Swapping side chains on a minibinder for a Formosa acid protease

The target was an A28 family acid protease from an unclassified Formosa, possibly just one domain of the full protein.

Target sequence: MTNKHSIEKILTENNFHKTKLHFTSSNHYKLIAKINGVKGWFILDTGASTTFVAKDLSKKYKLDYKETTIKAKGAGPEHIDANLSKNNRINLGKWQWKNCIIALIDLSPINTAFEAVNLAAVDVIIGADVLKNGSAVIDYDKNYLYMK

Starting binder, 93 residues: MRRRWRRMLRAAQRFAEAIKELREAKGSFDTDEEIEELIDEALRRSNASPELRRRVRRNEDLILRLLRAARDSGNIDNHLQAIVFILLLSPAQ

Co-folded model of the target and the binder:
Amino acid sequence: MTNKHSIEKILTENNFHKTKLHFTSSNHYKLIAKINGVKGWFILDTGASTTFVAKDLSKKYKLDYKETTIKAKGAGPEHIDANLSKNNRINLGKWQWKNCIIALIDLSPINTAFEAVNLAAVDVIIGADVLKNGSAVIDYDKNYLYMK
Amino acid sequence: MRRRWRRMLRAAQRFAEAIKELREAKGSFDTDEEIEELIDEALRRSNASPELRRRVRRNEDLILRLLRAARDSGNIDNHLQAIVFILLLSPAQ
């Protein structure tokens, strides 16, 4: 018997849906989720403002996009180019968000370097846009993500 | 939100640029100790903020592994981009 007011019981009674989190050797949490009905392992990143998908996986995840480039400008010589895909669906277990925007970023340089050191490729990063939309609660003790 | 992300991006890029410049100036770094010294000097030369230093320390093992893999490469830009990416990710709790 848990305490009379366990976090899980309270959240479940208030329409939160839980998804299991897995901590990895790359110091990140991953979870199983879907984009446009396609299942995959997604990195959870509370600091990323936007949800990203590796651009070379656009067909896999059924992400349509226009050749529109979003650049993050700074003092240095490097810029991050991104394309935007609209009208997508994200599922975290039973939780769903429709008509969301997903950024496509070329992750091949990063994934090439990761492969060289036997780290798993980065395919998808779930960011704060998704987490805020679902009023996310993270249980780092029991490794659950709750979304409503 | 995007301005804090841009500030961290620039800081991580300056750190990676310092690594590249130091490697080019000193040649190869063959031992883990030399790679650790490279990281420390890059933090000093890039005038790394306390926040960037925390992120580097948290990910030091990953950064060492990436730089180890890069030491035989004539072009380390992929490894530097991977390091910038790692440093941009918020620490998960």

The site included a target helix bearing P109, I110, A113, F114 and V117, along with loop and strand residues such as N27, D45, V122 and I125. The starting binder met it mainly through its third and fourth helices. Nothing was measured in a lab: every structure and outcome here was computed. Each variant was built on the best design so far, the baseline, and compared with it. Swaps always name binder residues.

1. With R58M+L66R in place, predicted binding fell steeply. In helix 3, R58 had made a backbone hydrogen bond to target N27, and L66 had rested on target A113 and V117. The variant could not be placed reliably. A charge probably suited that nonpolar patch poorly, though neither swap was tested alone.

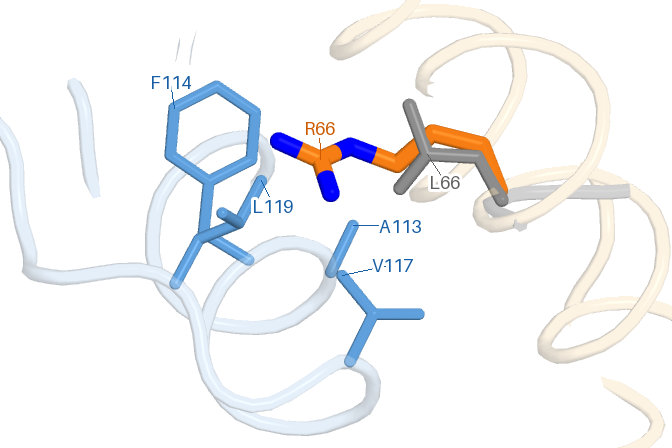
L66R overlaid on the earlier pose near target A113, F114, V117 and L119, with the old side chain gray, the new one orange and target residues blue. In every panel, a dashed line is a polar contact in that particular model; the discussion ignores those that don't recur across predictions.

2. R10Q+L66E left the binder's predicted hold far looser. Again no trustworthy pose emerged. R10, in helix 1, had made no lasting contact, so suspicion fell on position 66, where charges of both signs had now accompanied large losses.

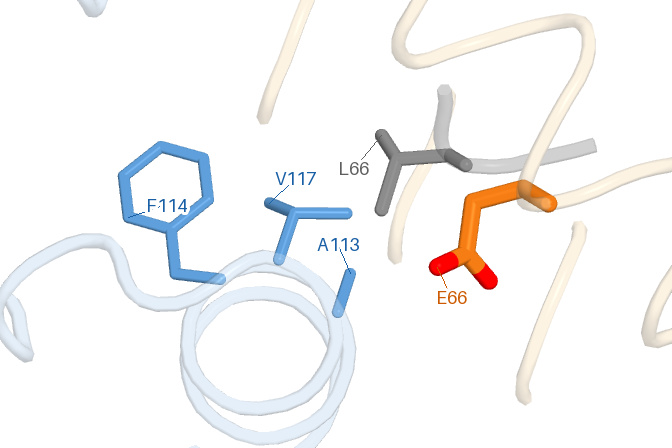
L66E beside target A113, F114 and V117.

3. The R58Y+L66F variant was predicted to associate more readily, and became the baseline. Y58 lay against target N27 in place of the hydrogen bond, while F66 kept target A113 and V117 and also reached F114. The larger ring plausibly filled that patch better, but either swap could have helped.

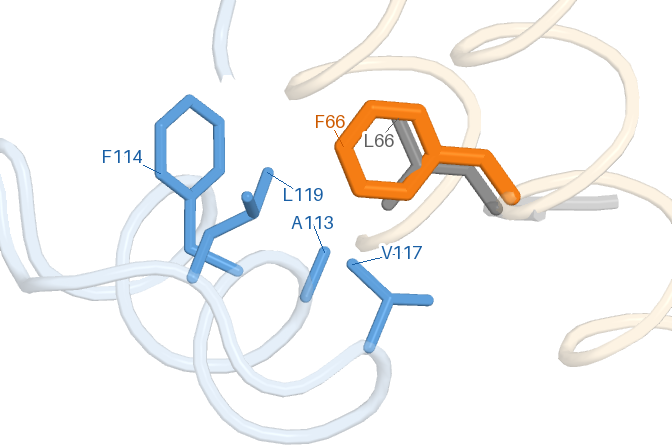
L66F beside target A113, F114, V117 and L119.

4. By the model's reckoning, N78A made a weaker binder. This helix 4 position touched target P109 both before and after, so the contacts did not explain the loss. Alanine may simply have covered less surface.

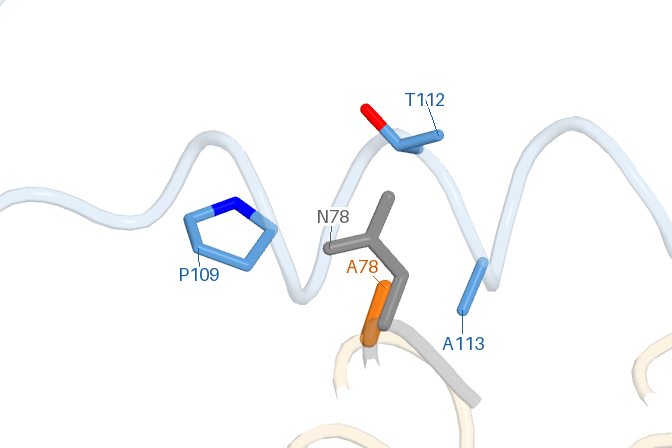
N78A near target P109, T112 and A113.

5. With M1F+F66V, computed binding dropped sharply. V66 retained target V117 but lost A113 and F114, and the binder shifted. F1, at the chain's start, only grazed target T50. The likelier cause was valine being too short to span the patch.

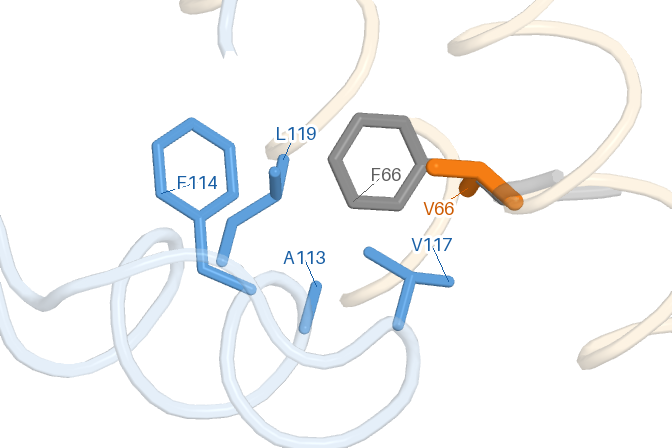
F66V facing target A113, F114, V117 and L119.

6. Y58R+R65V loosened the modelled hold. R58 only brushed target N27, where tyrosine had sat snugly. Further along helix 3, V65 still touched target V117 but could not supply arginine's hydrogen bond to its backbone. Either loss could have mattered.

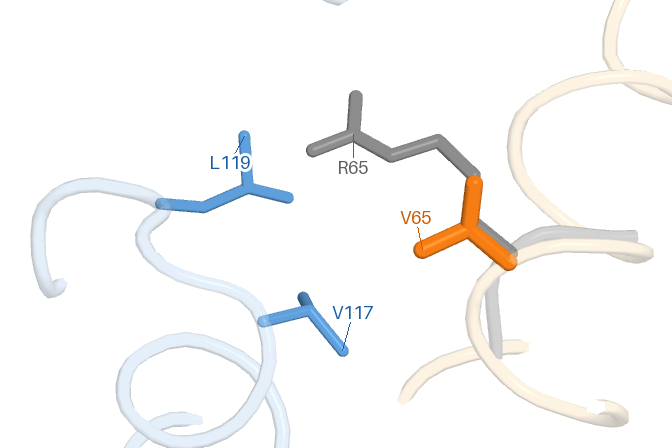
R65V next to target V117 and L119.

7. The Y58S+L88F variant was expected to associate less readily than the baseline. F88 gave helix 4 a new contact with target A48, but the small S58 scarcely reached target N27, and binder L62 lost touch with that residue too. Thinner packing there may have outweighed the addition.

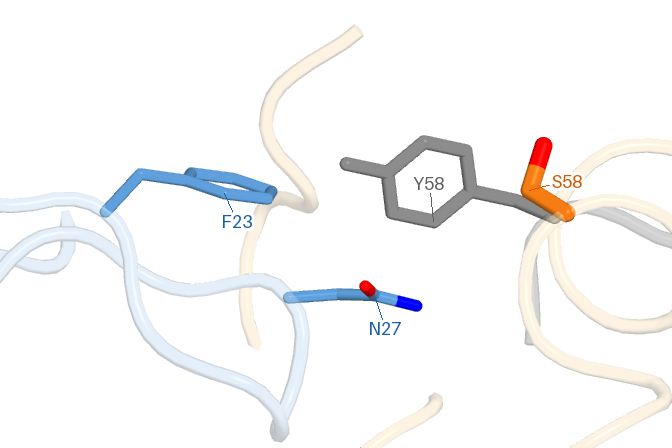
Y58S near target F23 and N27.

8. The model judged R6M+N78V a weaker binder. M6 in helix 1 found target P77, where arginine had had no stable partner, and V78 stayed against target P109. Taken with N78A, this hinted that asparagine's shape or polar amide suited position 78 better than a small nonpolar group.

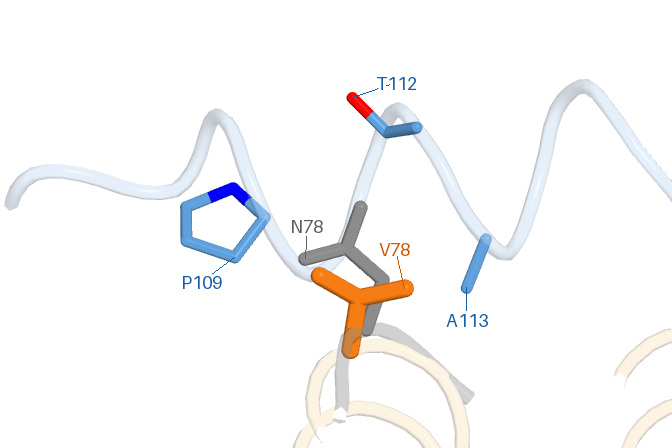
N78V near target P109, T112 and A113.

9. With Q81R+L89A in place, predicted binding stayed about level, and the swaps were not kept. In helix 4, R81 added target P77 to the existing P109 contact, while position 89 traded target D45 for H28. The pose shifted, and gains and losses may have cancelled.

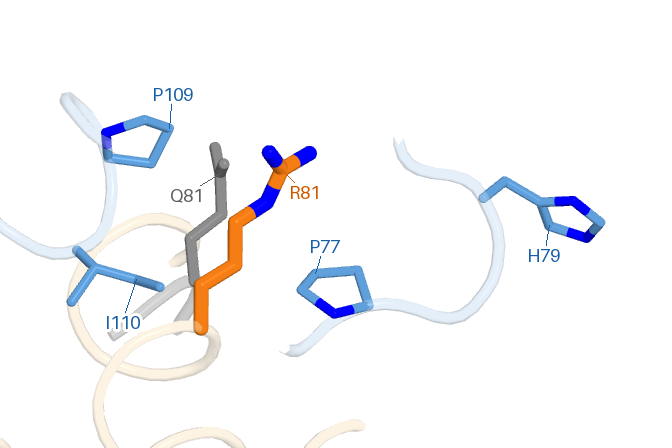
Q81R among target P77, H79, P109 and I110.

10. L62K+A82L left the computed hold much looser. L62 in helix 3 had lain against target S26 and N27, and A82 in helix 4 against target F114. With no dependable pose, the cause was uncertain: leucine may have crowded a tight spot, or lysine may have put a charge where packing was needed.

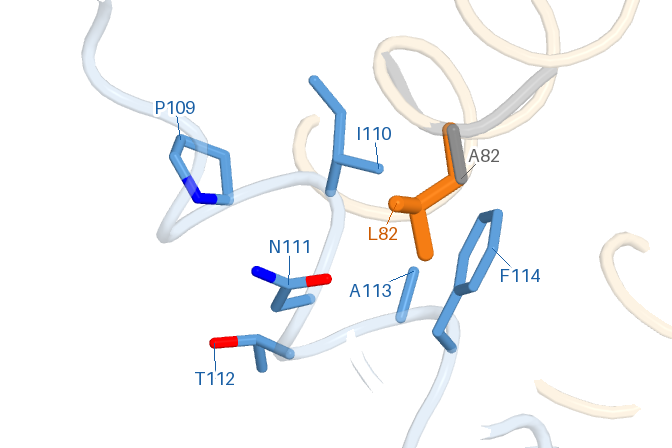
A82L overlaid on the earlier pose, beside target P109 through F114.

11. The R3A variant was predicted to associate about as readily as the baseline, which stayed unchanged. Neither side chain at this helix 1 position made lasting contact with the target, so there was probably little to lose.

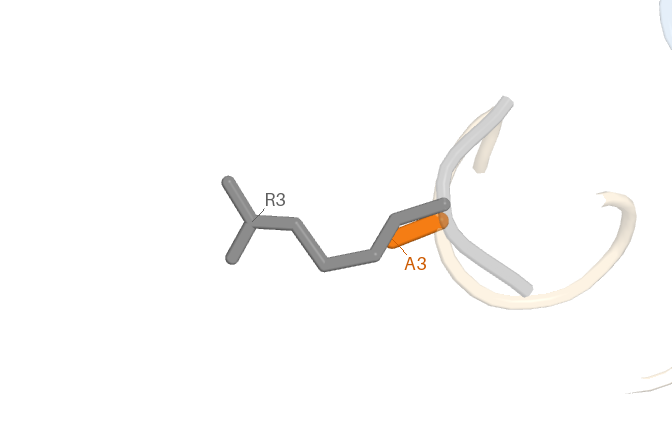
R3A, with no target residue close enough to draw.

12. By the model's estimate, W5V+F85W bound far more weakly. F85 in helix 4 had nestled among target I110, F114, V122 and I125. Tryptophan gained L107 there but gave up F114 and V122. In helix 1, V5 lost W5's faint contact with target G47 and I80.

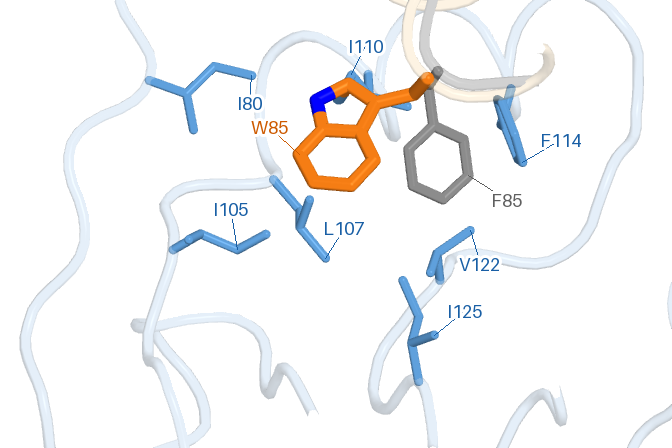
F85W, from the double swap, among target I80, I105, L107, I110, F114, V122 and I125.

13. With F85W alone, predicted binding again fell steeply, so this swap was enough for a large loss. The ring kept target I110 but met I80 and I105 instead of F114, V122 and I125. Tryptophan was apparently too bulky to sit where phenylalanine had.

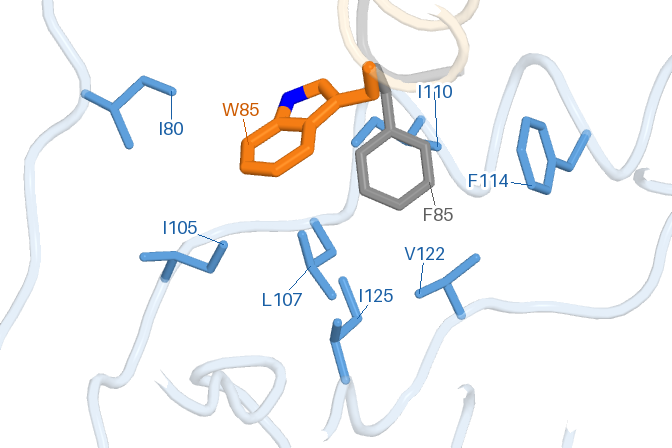
F85W alone among target I80, I105, L107, I110, F114, V122 and I125.

14. F66L+F85L greatly loosened the modelled hold. Both positions lost target F114, L85 also lost target I125, and the binder moved. Leucine preserved the hydrophobic character, which suggested that the rings' reach and shape mattered as well, although their separate shares were unknown.

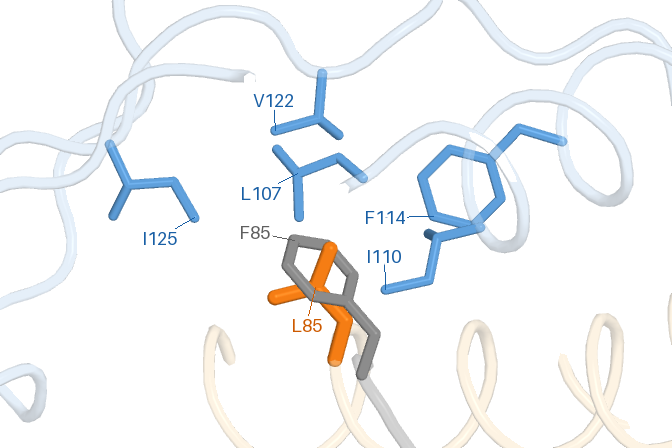
F85L among target L107, I110, F114, V122 and I125.

15. The F66A+Q81K variant was expected to associate far less readily. A66 kept just a glancing contact with target V117, while K81 left target P109 and only skimmed A113. Binder N78, A82 and F85 also lost contacts. Emptying the space at position 66 probably contributed, much as with valine.

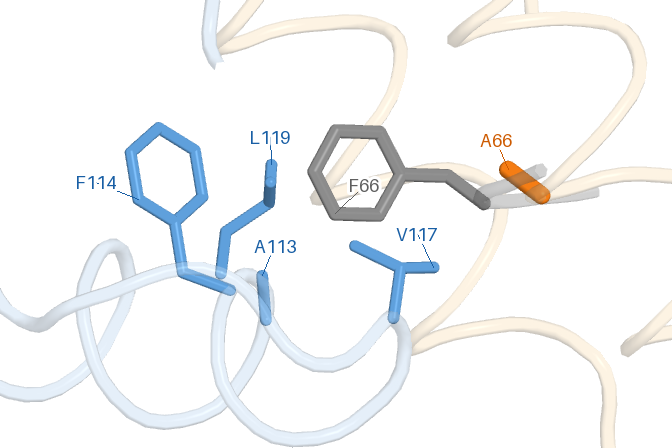
F66A facing target A113, F114, V117 and L119.

16. The model rated H79Q+Q81A a stronger binder, and both swaps were carried forward. These helix 4 contacts actually became lighter, with Q79 grazing target A113 and A81 grazing target P109 and I110. Meanwhile, binder N78 reached target T112, and Y58 gained a backbone hydrogen bond to target N27. Less bulk may have let the binder settle, though neither swap was isolated.

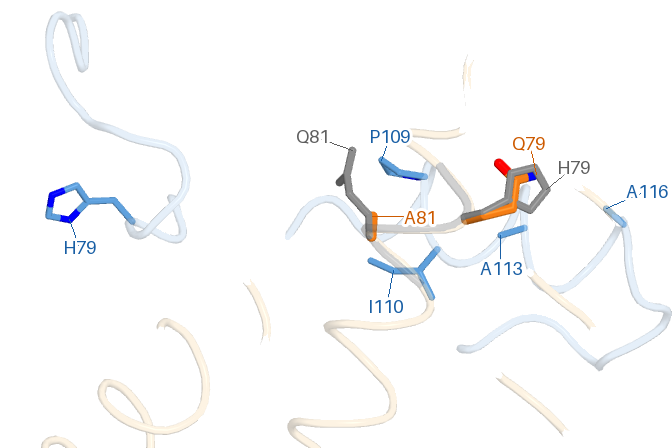
Binder swaps H79Q+Q81A near the target's own H79, P109, I110, A113 and A116.

17. With W5R in place, predicted binding rose, and the swap was kept. Tryptophan had leaned on target I80. Arginine instead formed a salt bridge with target D45, lay against G47 and hydrogen-bonded to the G74 backbone. Binder F66 also reached target L119. Pairing with the acidic side chain seemingly more than repaid the hydrogen bonds that binder S90 lost to target D45 and G47.

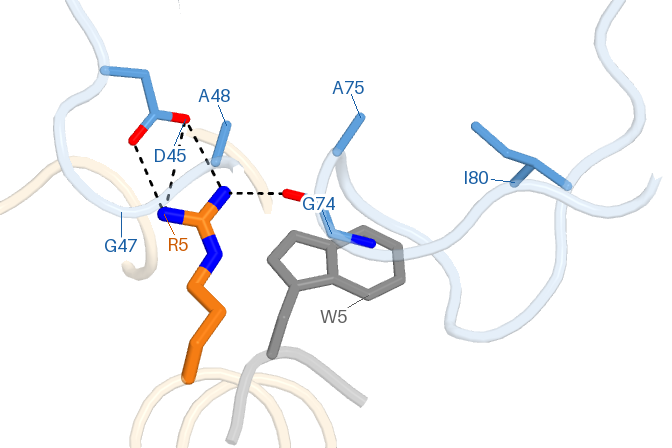
W5R near target D45, G47, A48, G74, A75 and I80.

The best design overall carried W5R+R58Y+L66F+H79Q+Q81A. It was predicted to bind far better than the start, with a confidently modelled interface.

Final binder: MRRRRRRMLRAAQRFAEAIKELREAKGSFDTDEEIEELIDEALRRSNASPELRRRVRYNEDLILRFLRAARDSGNIDNQLAAIVFILLLSPAQ

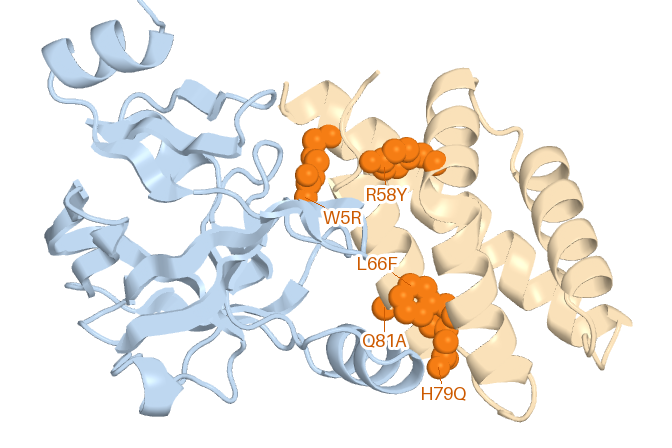
The whole final complex, with the target pale blue, the binder pale orange and side chains that differ from the start as orange spheres.

The predictions favored a hydrophobic core built around target F114. Binder F66 covered the patch formed with target A113, V117 and L119, while binder F85 fitted among target I43, I110, F114, V122 and I125, supported by binder A82 and I86. Phenylalanine fared best at both 66 and 85. Designs with charged or small residues at 66, or tryptophan or leucine at 85, fared much worse, as did L62K+A82L, though among these only F85W was tested alone.

Around that core, the predictions favored arginine at binder position 5 to pair with target D45, and asparagine over alanine or valine at 78, beside target P109. Evidence from paired swaps also leaned toward tyrosine at 58 against target N27, arginine at 65 to reach the backbone of target V117, and the light touch of glutamine at 79 together with alanine at 81.